Side-chain substitutions in a minibinder against an Ig-like domain-containing protein

The target is an Ig-like domain-containing protein, and the sequence used may represent only one domain of it: MTCRLWIIQILTLFLCHKDVWCLKSVILTLEPAVVQRYHYCTLMCNYDLEGAPLYTVKWYRGLHEFYRYTPNEYPNTKIFPIGGITVDVNHSNSTQVVLRNVEFNLSGNFSCEVTTEEGFSTGYDTKTMLVVQLPEEPPTISVSSEPLDYGDVLRANCSSPPSRPPATLKFILNNRTVAKSETIITKKSQEMLWSDLYLELPLSEVHFNGGRLILRCEAQIADMYLEYAELRLDSVRDPVPERVSAVDRASRILDLTLVQWIIIIATILQNS

The binder is a 68-residue miniprotein with two helices joined by a loop, and it starts from this sequence: NEKERRIEMYRKMLENLEELIQYLINMLRQMKKNGASSEDIQIILKMLINAMKEHQEILMKLIIEEAQ

Predicted starting complex, target first:
């Protein structure tokens, strides 16, 4: 039994090696994946044909093709109209498509599909675009009292400017995450929201690094937008501490109930 | 096999949307916990509904392909 499995595995590897036109991984990259509304996004499709001739590259929004490159056709580029998509033809080619003036309805899947001419080997990749209104500035940190020493309570607030969606905030003290929650306080200007995070941390010796306190706040939207502020706090054990701007708001927290849609996905994973 | 490739593509698209949907649900839950107004919740809820509509469209295509 074991010997037959090894022979089959070895033969499979040899057969794969004989297929010179094995399409290596197709990688779609969105630059940026978190896109400011009305700005542009570049959809880069990277592929290695390993000597196989290219048949076509297709670009999709969800299930709908909107851009195609076919080197053996004239014209070699075709655009298929989809509502809300504006292709910048002058900056689009066989490996990238530029979308301009993106709107919120473009949040969702984008895909590229690569097909080789011989054997019609097909690879694809898909990524999610998120269209947002980003914060105009990095977050700001304020600290209520300095200087700080062992046994003192560090009280700080981090505030991210208005955005859509609001940023998720995290406090890091000397490379150690010390608070990881968002407080969302609404400031309605053109349907934008801003975030606060409050930190109250009793200090001990483990929080200091060589007598220093370096407090960082990170603001994140989805997986791609990340900005931060960093302060060297005034410590009695540190000879030259930095100072921090005051924050004008304390957090308020209430429990809310969300309206839920029922999604039944289990049958998809089991059906074949 | 072209059918099997489409099914795999649909599954990946659904996984991507499920991640986005989960992100938005977590955001709404935190907004509710933190006392956001119903107007503010509706801003994020619109994003969630749009992602769920795309998810349903792709799910229907997958079910049809697998029923073959």
């Amino acid at each position: 039994m074991t010997c037959r499995l090894w022979i089959i595995q070895i033969l499979t590897l040899f057969l794969c090696h004989k297929d010179v036109w094995c399409l290596k991984s197709v990688i779609l990259t969105l630059e940026p994946a978190v896109v400011q509304r009305y700005h542009y996004c570049t959809l880069m499709c990277n592929y290695d044909l390993e000597g196989a001739p290219l048949y076509t590259v297709k670009w999709y929004r969800g299930l709908h093709e909107f851009y195609r490159y076919t080197p053996n056709e004239y014209p070699n580029t075709k655009i298929f109209p989809i509502g809300g998509i504006t292709v910048d033809v002058n900056h689009s080619n066989s490996t990238q498509v530029v979308l301009r003036n993106v709107e919120f309805n473009l949040s969702g899947n984008f895909s590229c599909e690569v097909t080789t001419e011989e054997g019609f080997s097909t690879g694809y990749d898909t990524k999610t675009m998120l269209v947002v209104q980003l914060p105009e500035e990095p977050p700001t940190i304020s600290v209520s009292s300095e200087p700080l020493d062992y046994g003192d309570v560090l009280r700080a607030n981090c505030s991210s400017p208005p955005s859509r969606p609001p940023a998720t905030l995290k406090f890091i003290l000397n490379n150690r995450t010390v608070a990881k929650s968002e407080t969302i306080i609404t400031k309605k200007s053109q349907e934008m929201l801003w975030s606060d995070l409050y930190l109250e941390l009793p200090l001990s010796e483990v929080h200091f690094n060589g007598g220093r306190l370096i407090l960082r706040c990170e603001a994140q939207i989805a997986d791609m937008y990340l900005e931060y502020a960093e302060l060297r706090l005034d410590s009695v054990r540190d000879p030259v501490p930095e100072r921090v701007s005051a924050v004008d708001r304390a957090s308020r927290i209430l429990d809310l109930t969300l309206v839920q849609w029922i999604i039944i996905i289990a049958t998809i994973l089991q059906n074949s | 096999n072209e059918k099997e490739r489409r099914i795999e593509m649909y599954r990946k698209m659904l996984e991507n949307l499920e991640e986005l949907i989960q992100y938005l649900i977590n955001m709404l839950r935190q907004m509710k916990k933190n006392g956001a107004s119903s107007e503010d919740i509706q801003i994020i809820l619109k994003m969630l509904i749009n992602a769920m509509k795309e998810h349903q469209e792709i799910l229907m295509k997958l079910i049809i392909e697998e029923a073959q």

The site spans two regions of the target. One combines strand residues R61, H64, N109 and Y124 to T128 with neighbouring loop residues such as L63. The other includes the loop around P165 and the stretch from E182 to L193. All structures and all changes in binding described here are computed, and none has been confirmed by measurement. Each candidate is made from the best design so far and compared with it.

With K12Q/I44M, the binder is expected to bind the target much as before. In the first helix, glutamine gives up the salt bridge from K12 to the target's D125 but stays against T126. In the second, methionine keeps contact with the target's P165 and loses L193. The binder resettles, and new contacts with the target's L63, T128 and L130 may offset the losses. Neither substitution is kept.

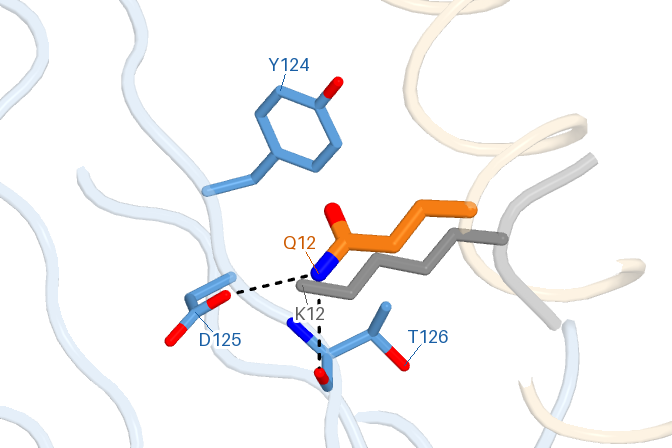
K12Q beside the target's Y124, D125 and T126, with the old side chain in gray, the new one in orange and target residues in blue. The close-ups each come from a single predicted structure, whose polar contacts are dashed; some don't hold up in repeat predictions, and the text doesn't count them.

Predicted affinity for the K33V variant goes down. Neither residue makes steady contact with the target from this first-helix position, so the contacts leave the decline unexplained, although the binder moves. Valine's branched side chain is poorly suited to helices, which may contribute. K33 stays.

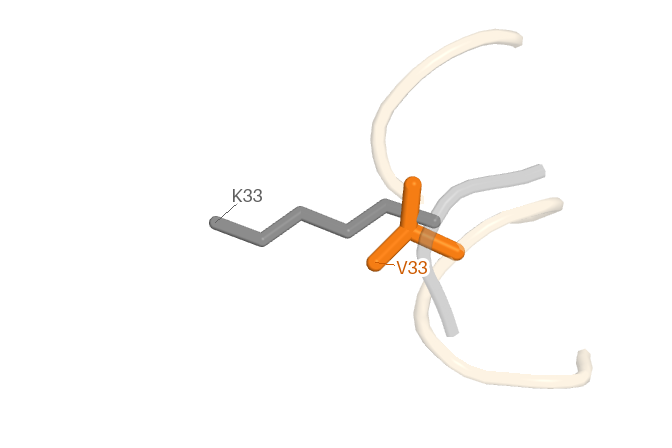
K33V, with the old binder laid onto the new pose and no target residue near enough to draw.

Following N16D/K33L, the modelled complex shows impaired binding. N16, in the first helix, hydrogen-bonds to the target's N109, whereas aspartate, which lacks the amide donor, only grazes that area. The binder shifts, and its E54 also loses a hydrogen bond to N109. L33 makes no steady contact. Disturbed bonding around N109 is a plausible cause, but either substitution could be responsible, and both are dropped.

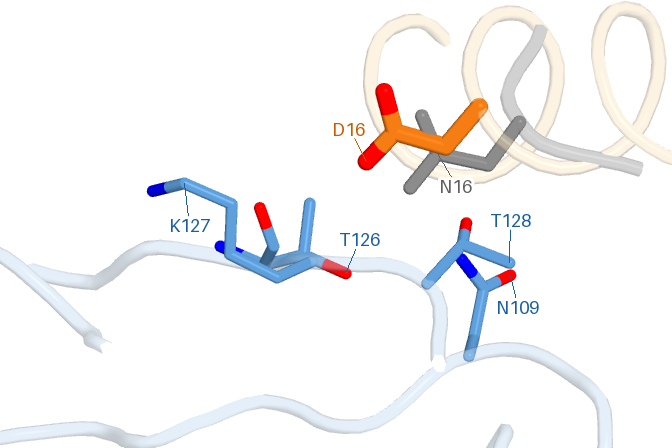
N16D near the target's N109, T126, K127 and T128.

Bearing the N26R substitution, the binder is predicted to bind with about the same strength. Neither side chain engages the target steadily from this first-helix position. A change in placement lets the binder's K33 form a salt bridge with the target's E182, without evident benefit. The starting design remains the best so far.

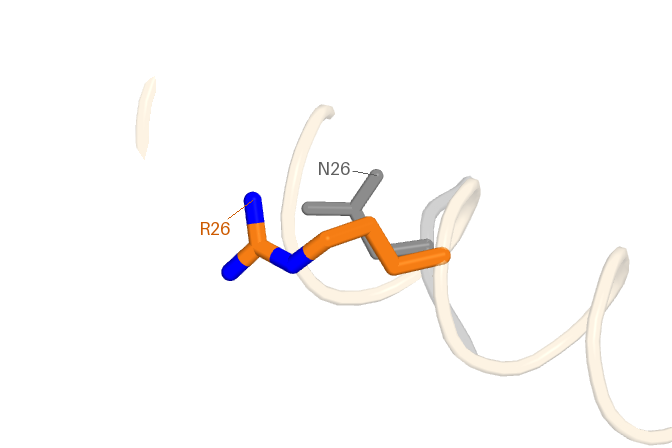
N26R, with no target residue within drawing range.

For N16H/E54Q, the affinity prediction is a large decline from the best design so far. E54, in the second helix, forms a salt bridge with the target's R61 and, like N16, hydrogen-bonds to its N109. Glutamine removes the charge, while histidine changes the size and geometry of the other partner. No reliable bound structure emerges, so damage to this polar network is only an inference. The pair is discarded.

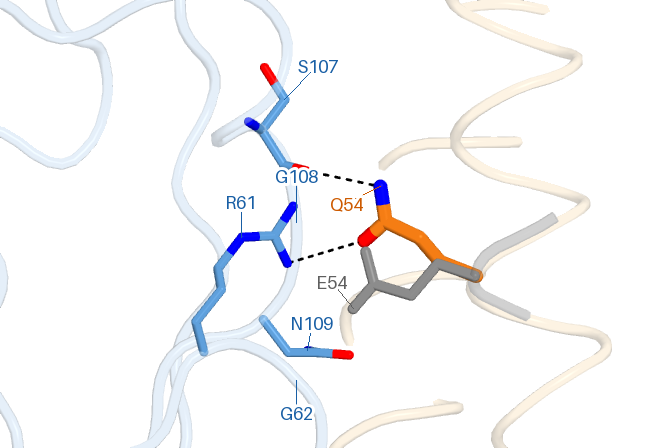
E54Q with the target's R61, G62 and S107 to N109.

The N34R/M47K substitutions severely compromise predicted affinity. N34, late in the first helix, hydrogen-bonds to the backbone of the target's E182 and rests against T183. M47, in the second helix, covers the target's P165. The variant cannot be placed with confidence. Arginine may be too long for the first position, and lysine brings charge to a nonpolar contact at the second, but their effects cannot be separated. Neither is retained.

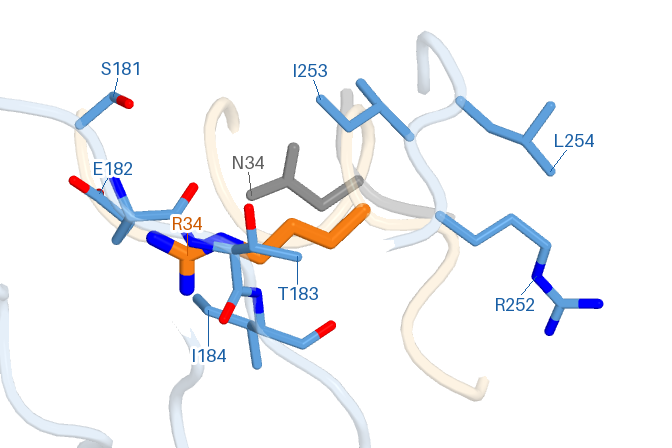
N34R near the target's S181 to I184, with the variant laid onto the earlier design's pose.

With E8Q/N34W, the binder is predicted to bind less avidly. E8, in the first helix, has no steady partner on the target, while tryptophan replaces the small amide that bonds to the target's E182 backbone. The bound arrangement is again uncertain. Both bulky replacements of N34 are consistent with limited room, though neither is tested alone. The original residues stay.

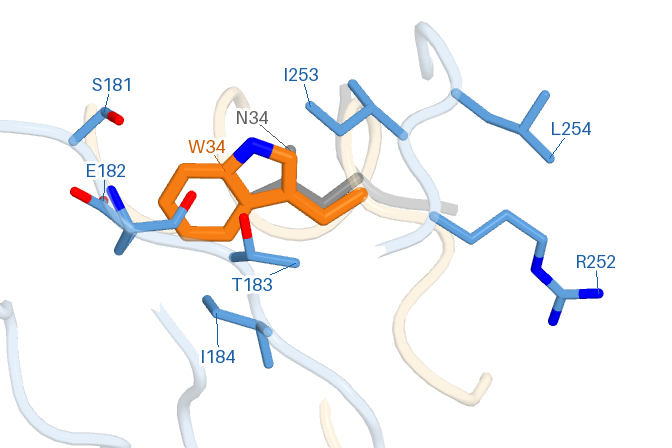
N34W near the target's S181 to I184, with the variant superimposed on the earlier design's pose.

Predicted affinity for the A36S variant stays about the same. A36 lies in the binder's loop and only brushes the target's T186, and serine makes no steady contact. A small polar residue seems tolerable here, but it is not carried forward.

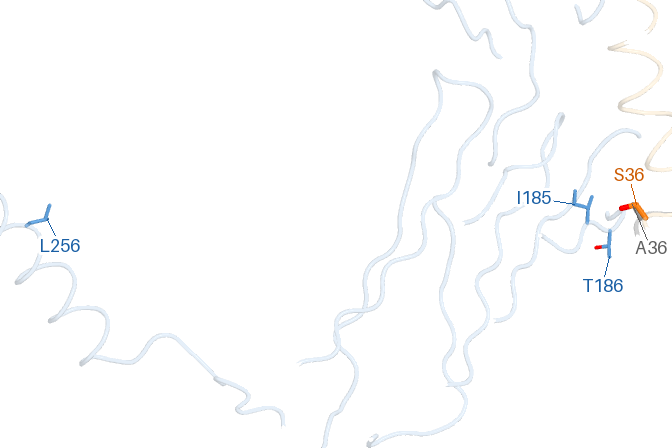
A36S beside the target's I185, T186 and L256.

Following K12L/I41R, the computed complex shows greatly impaired binding. Leucine cannot form the salt bridge from K12 to the target's D125, and no dependable structure is obtained. Yet the earlier K12Q candidate loses that bridge without a net penalty, so its absence is an insufficient explanation. I41, in the second helix, has no steady target contact, and arginine there might disturb the binder's own packing. Both substitutions are set aside.

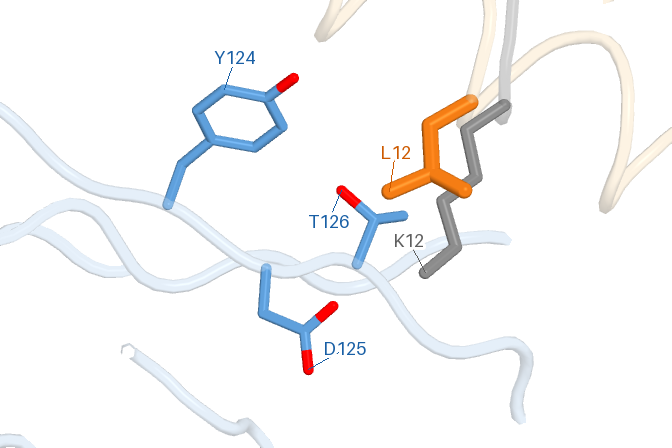
K12L next to the target's Y124, D125 and T126.

Bearing I49F/L59Q, the binder is expected to bind less strongly. Both positions are in the second helix and lack steady target contact before and after. The binder nevertheless shifts: its Y23 loses a hydrogen bond to the target's A222 backbone and its D40 leaves L193, while its I43 reaches F104. The effect is presumably indirect, and the candidate is dropped.

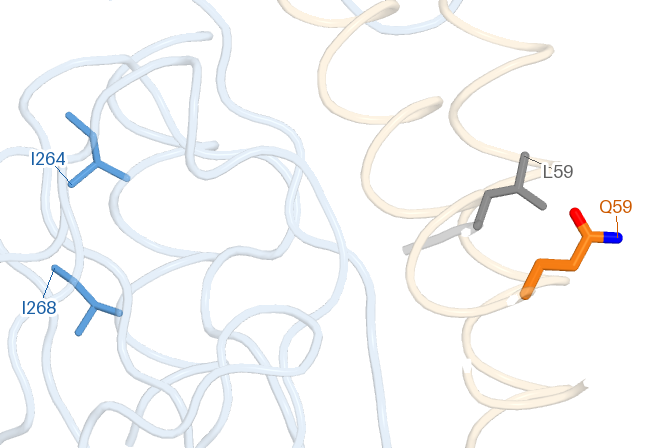
L59Q with the target's I264 and I268.

For A36K, affinity is computed to decline from the best design so far. Lysine replaces the loop alanine beside the target's T186, and the placement of the binder becomes unreliable. Since serine is tolerated, length or positive charge is the likely difficulty. A36 remains.

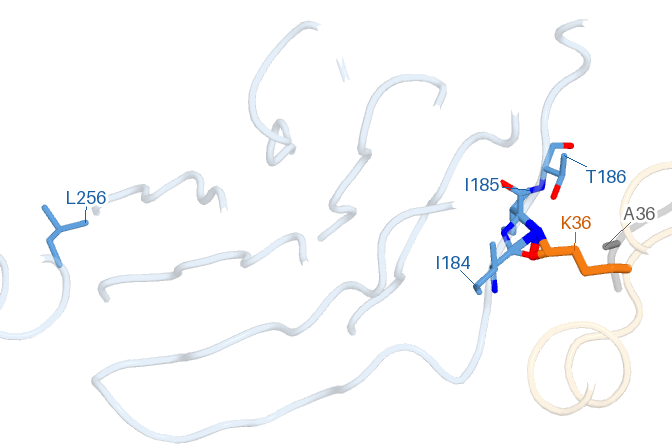
A36K near the target's I184, I185, T186 and L256.

The K33H/E57M substitutions compromise predicted affinity. E57, in the second helix, lies against the target's L63 and hydrogen-bonds to H64. Methionine loses that bond and scarcely reaches L63, while H33 makes only glancing contact with the target's E182. The lost bond may matter, but every candidate that replaces K33 fares worse, so the cause is ambiguous. Neither is adopted.

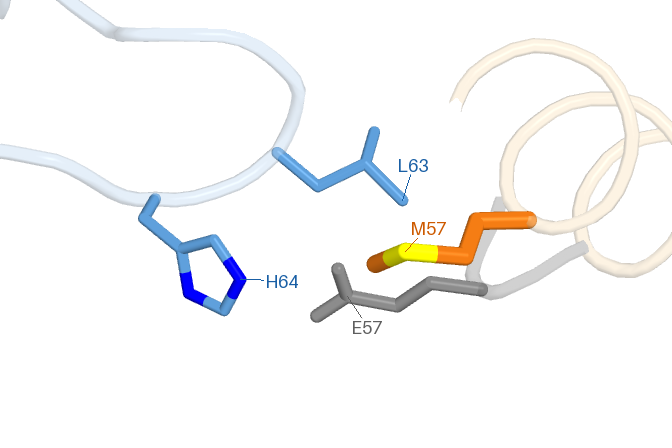
E57M beside the target's L63 and H64.

With E39D, the binder is expected to bind less avidly. E39, early in the second helix, lies along the target's K188 and forms a salt bridge with it. Aspartate has the same charge but is one methylene shorter, and it merely skims the target's K187. New contacts from other binder residues to the target's T183, I185 and K187 apparently fail to compensate. Reach seems important, and E39 stays.

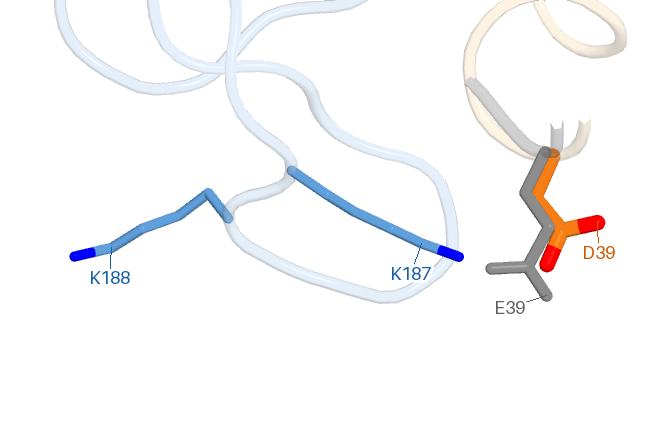
E39D with the target's K187 and K188.

Predicted affinity for the M9H variant goes up. M9, in the first helix, rests against the target's Y124. As the binder adjusts its position, histidine keeps that contact and extends it to T126. A flat, polar ring plausibly suits this tyrosine and threonine surface better than a flexible thioether does. This candidate becomes the best design so far.

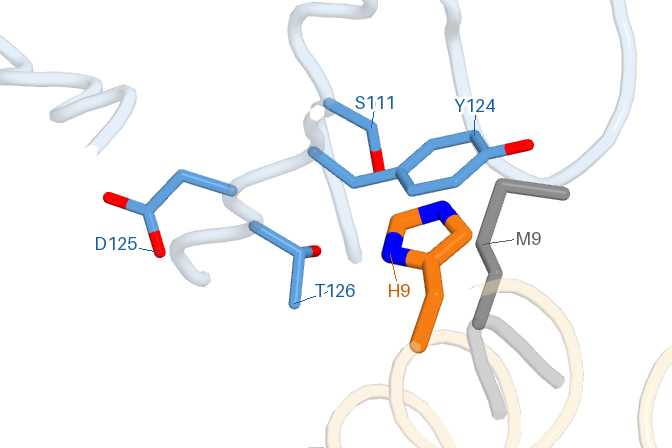
M9H among the target's S111, Y124, D125 and T126.

Following D40E, made on the M9H design, the modelled complex shows improved binding. In that design, D40 of the second helix contacts only the target's L193. Glutamate retains this contact, reaches T186 and K187, and hydrogen-bonds to the K187 backbone. The binder's I43 also gains contact with the target's E191. As at position 39, the longer acid appears better able to reach this lysine-bearing strand. D40E is carried forward with M9H.

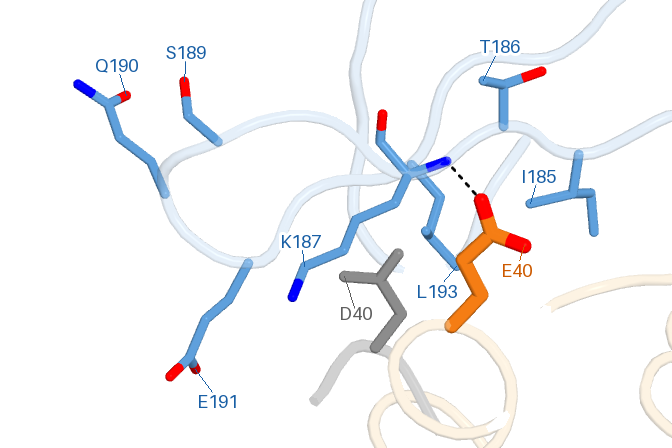
D40E beside the target's I185 to K187, E191 and L193.

Bearing the I58K substitution, the binder is predicted to bind far less strongly. I58, in the second helix, makes a hydrophobic contact with the target's L63, whereas lysine finds no steady partner. The binder moves, and its E2, H9 and Y10 lose their hold on the target's T122, Y124 and L63, respectively, despite gains near P166 and I185. This suggests that nonpolar packing at L63 helps seat that whole end of the binder. I58 is retained.

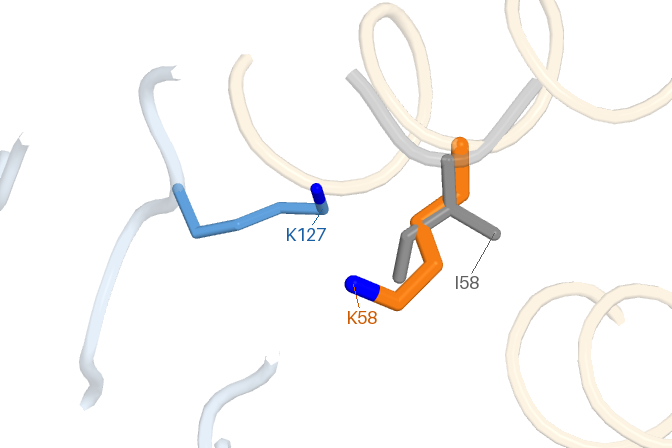
I58K and the target's K127, with the old binder laid onto the new pose.

For R5K/Q30A, the affinity prediction is an improvement over the best design so far. Both positions are in the first helix. Lysine preserves the hydrogen bond from R5 to the target's S121, adds bonding to the T122 backbone, and lies against Y124. Alanine trades the contact of Q30 with the target's E182 for T183 and I184. Smaller side chains may allow a closer fit in both places, although neither can be credited alone. Both are kept.

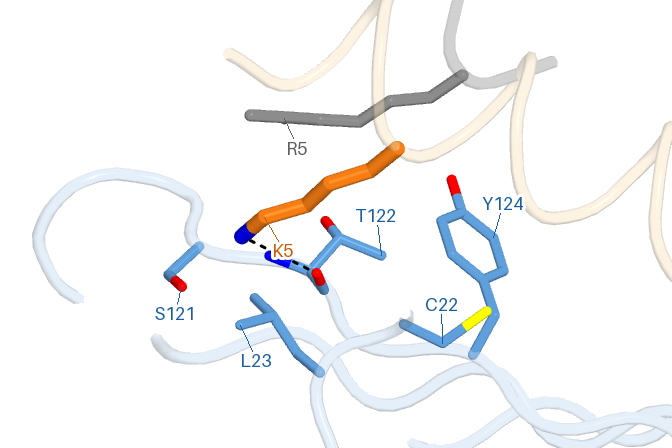
R5K near the target's L23, S121, T122 and Y124.

The best design overall is R5K/M9H/Q30A/D40E. Its predicted binding is far better than that of the start, and its interface is modelled with confidence. Its sequence is: NEKEKRIEHYRKMLENLEELIQYLINMLRAMKKNGASSEEIQIILKMLINAMKEHQEILMKLIIEEAQ

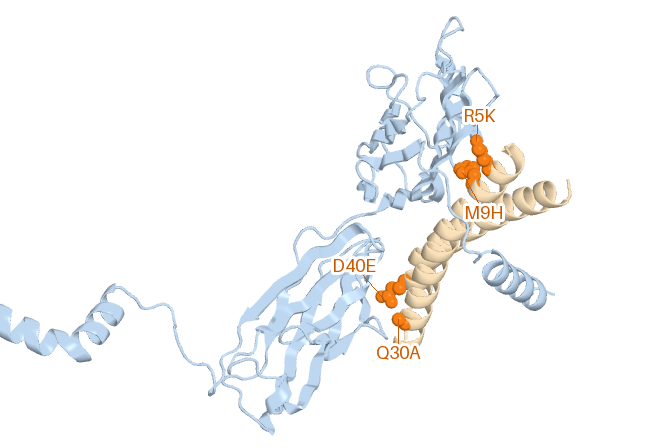
The whole final complex, with the target in pale blue, the binder in pale orange and side chains that differ from the start as orange spheres.

The predictions favor a binder that combines nonpolar packing with polar side chains of suitable length. In the first region, they favor a hydrophobic residue at binder position 58 against the target's L63, accompanied by Y10, and histidine at position 9 across the target's Y124 and T126. The binder's N16 and E54 bond to the target's N109, E54 also pairs with R61, and E57 bonds to H64. These seem worth preserving, although each is changed only alongside another residue.

In the second region, the binder's Y23, M27, I44 and M47 cover the target's P165, and M31, I43 and I44 meet its L193. The predictions favor glutamate over aspartate at binder positions 39 and 40, facing the target's K187 and K188. They also favor K5 and A30 as a pair, one at each region, and retention of K33, for reasons the contacts leave unclear. They disfavor lysine at position 58 or in the loop at 36 and, less certainly, bulk at position 34 and charge at 41 or 47. Even positions without steady target contact call for care, since substituting them can move the binder and lower its predicted affinity.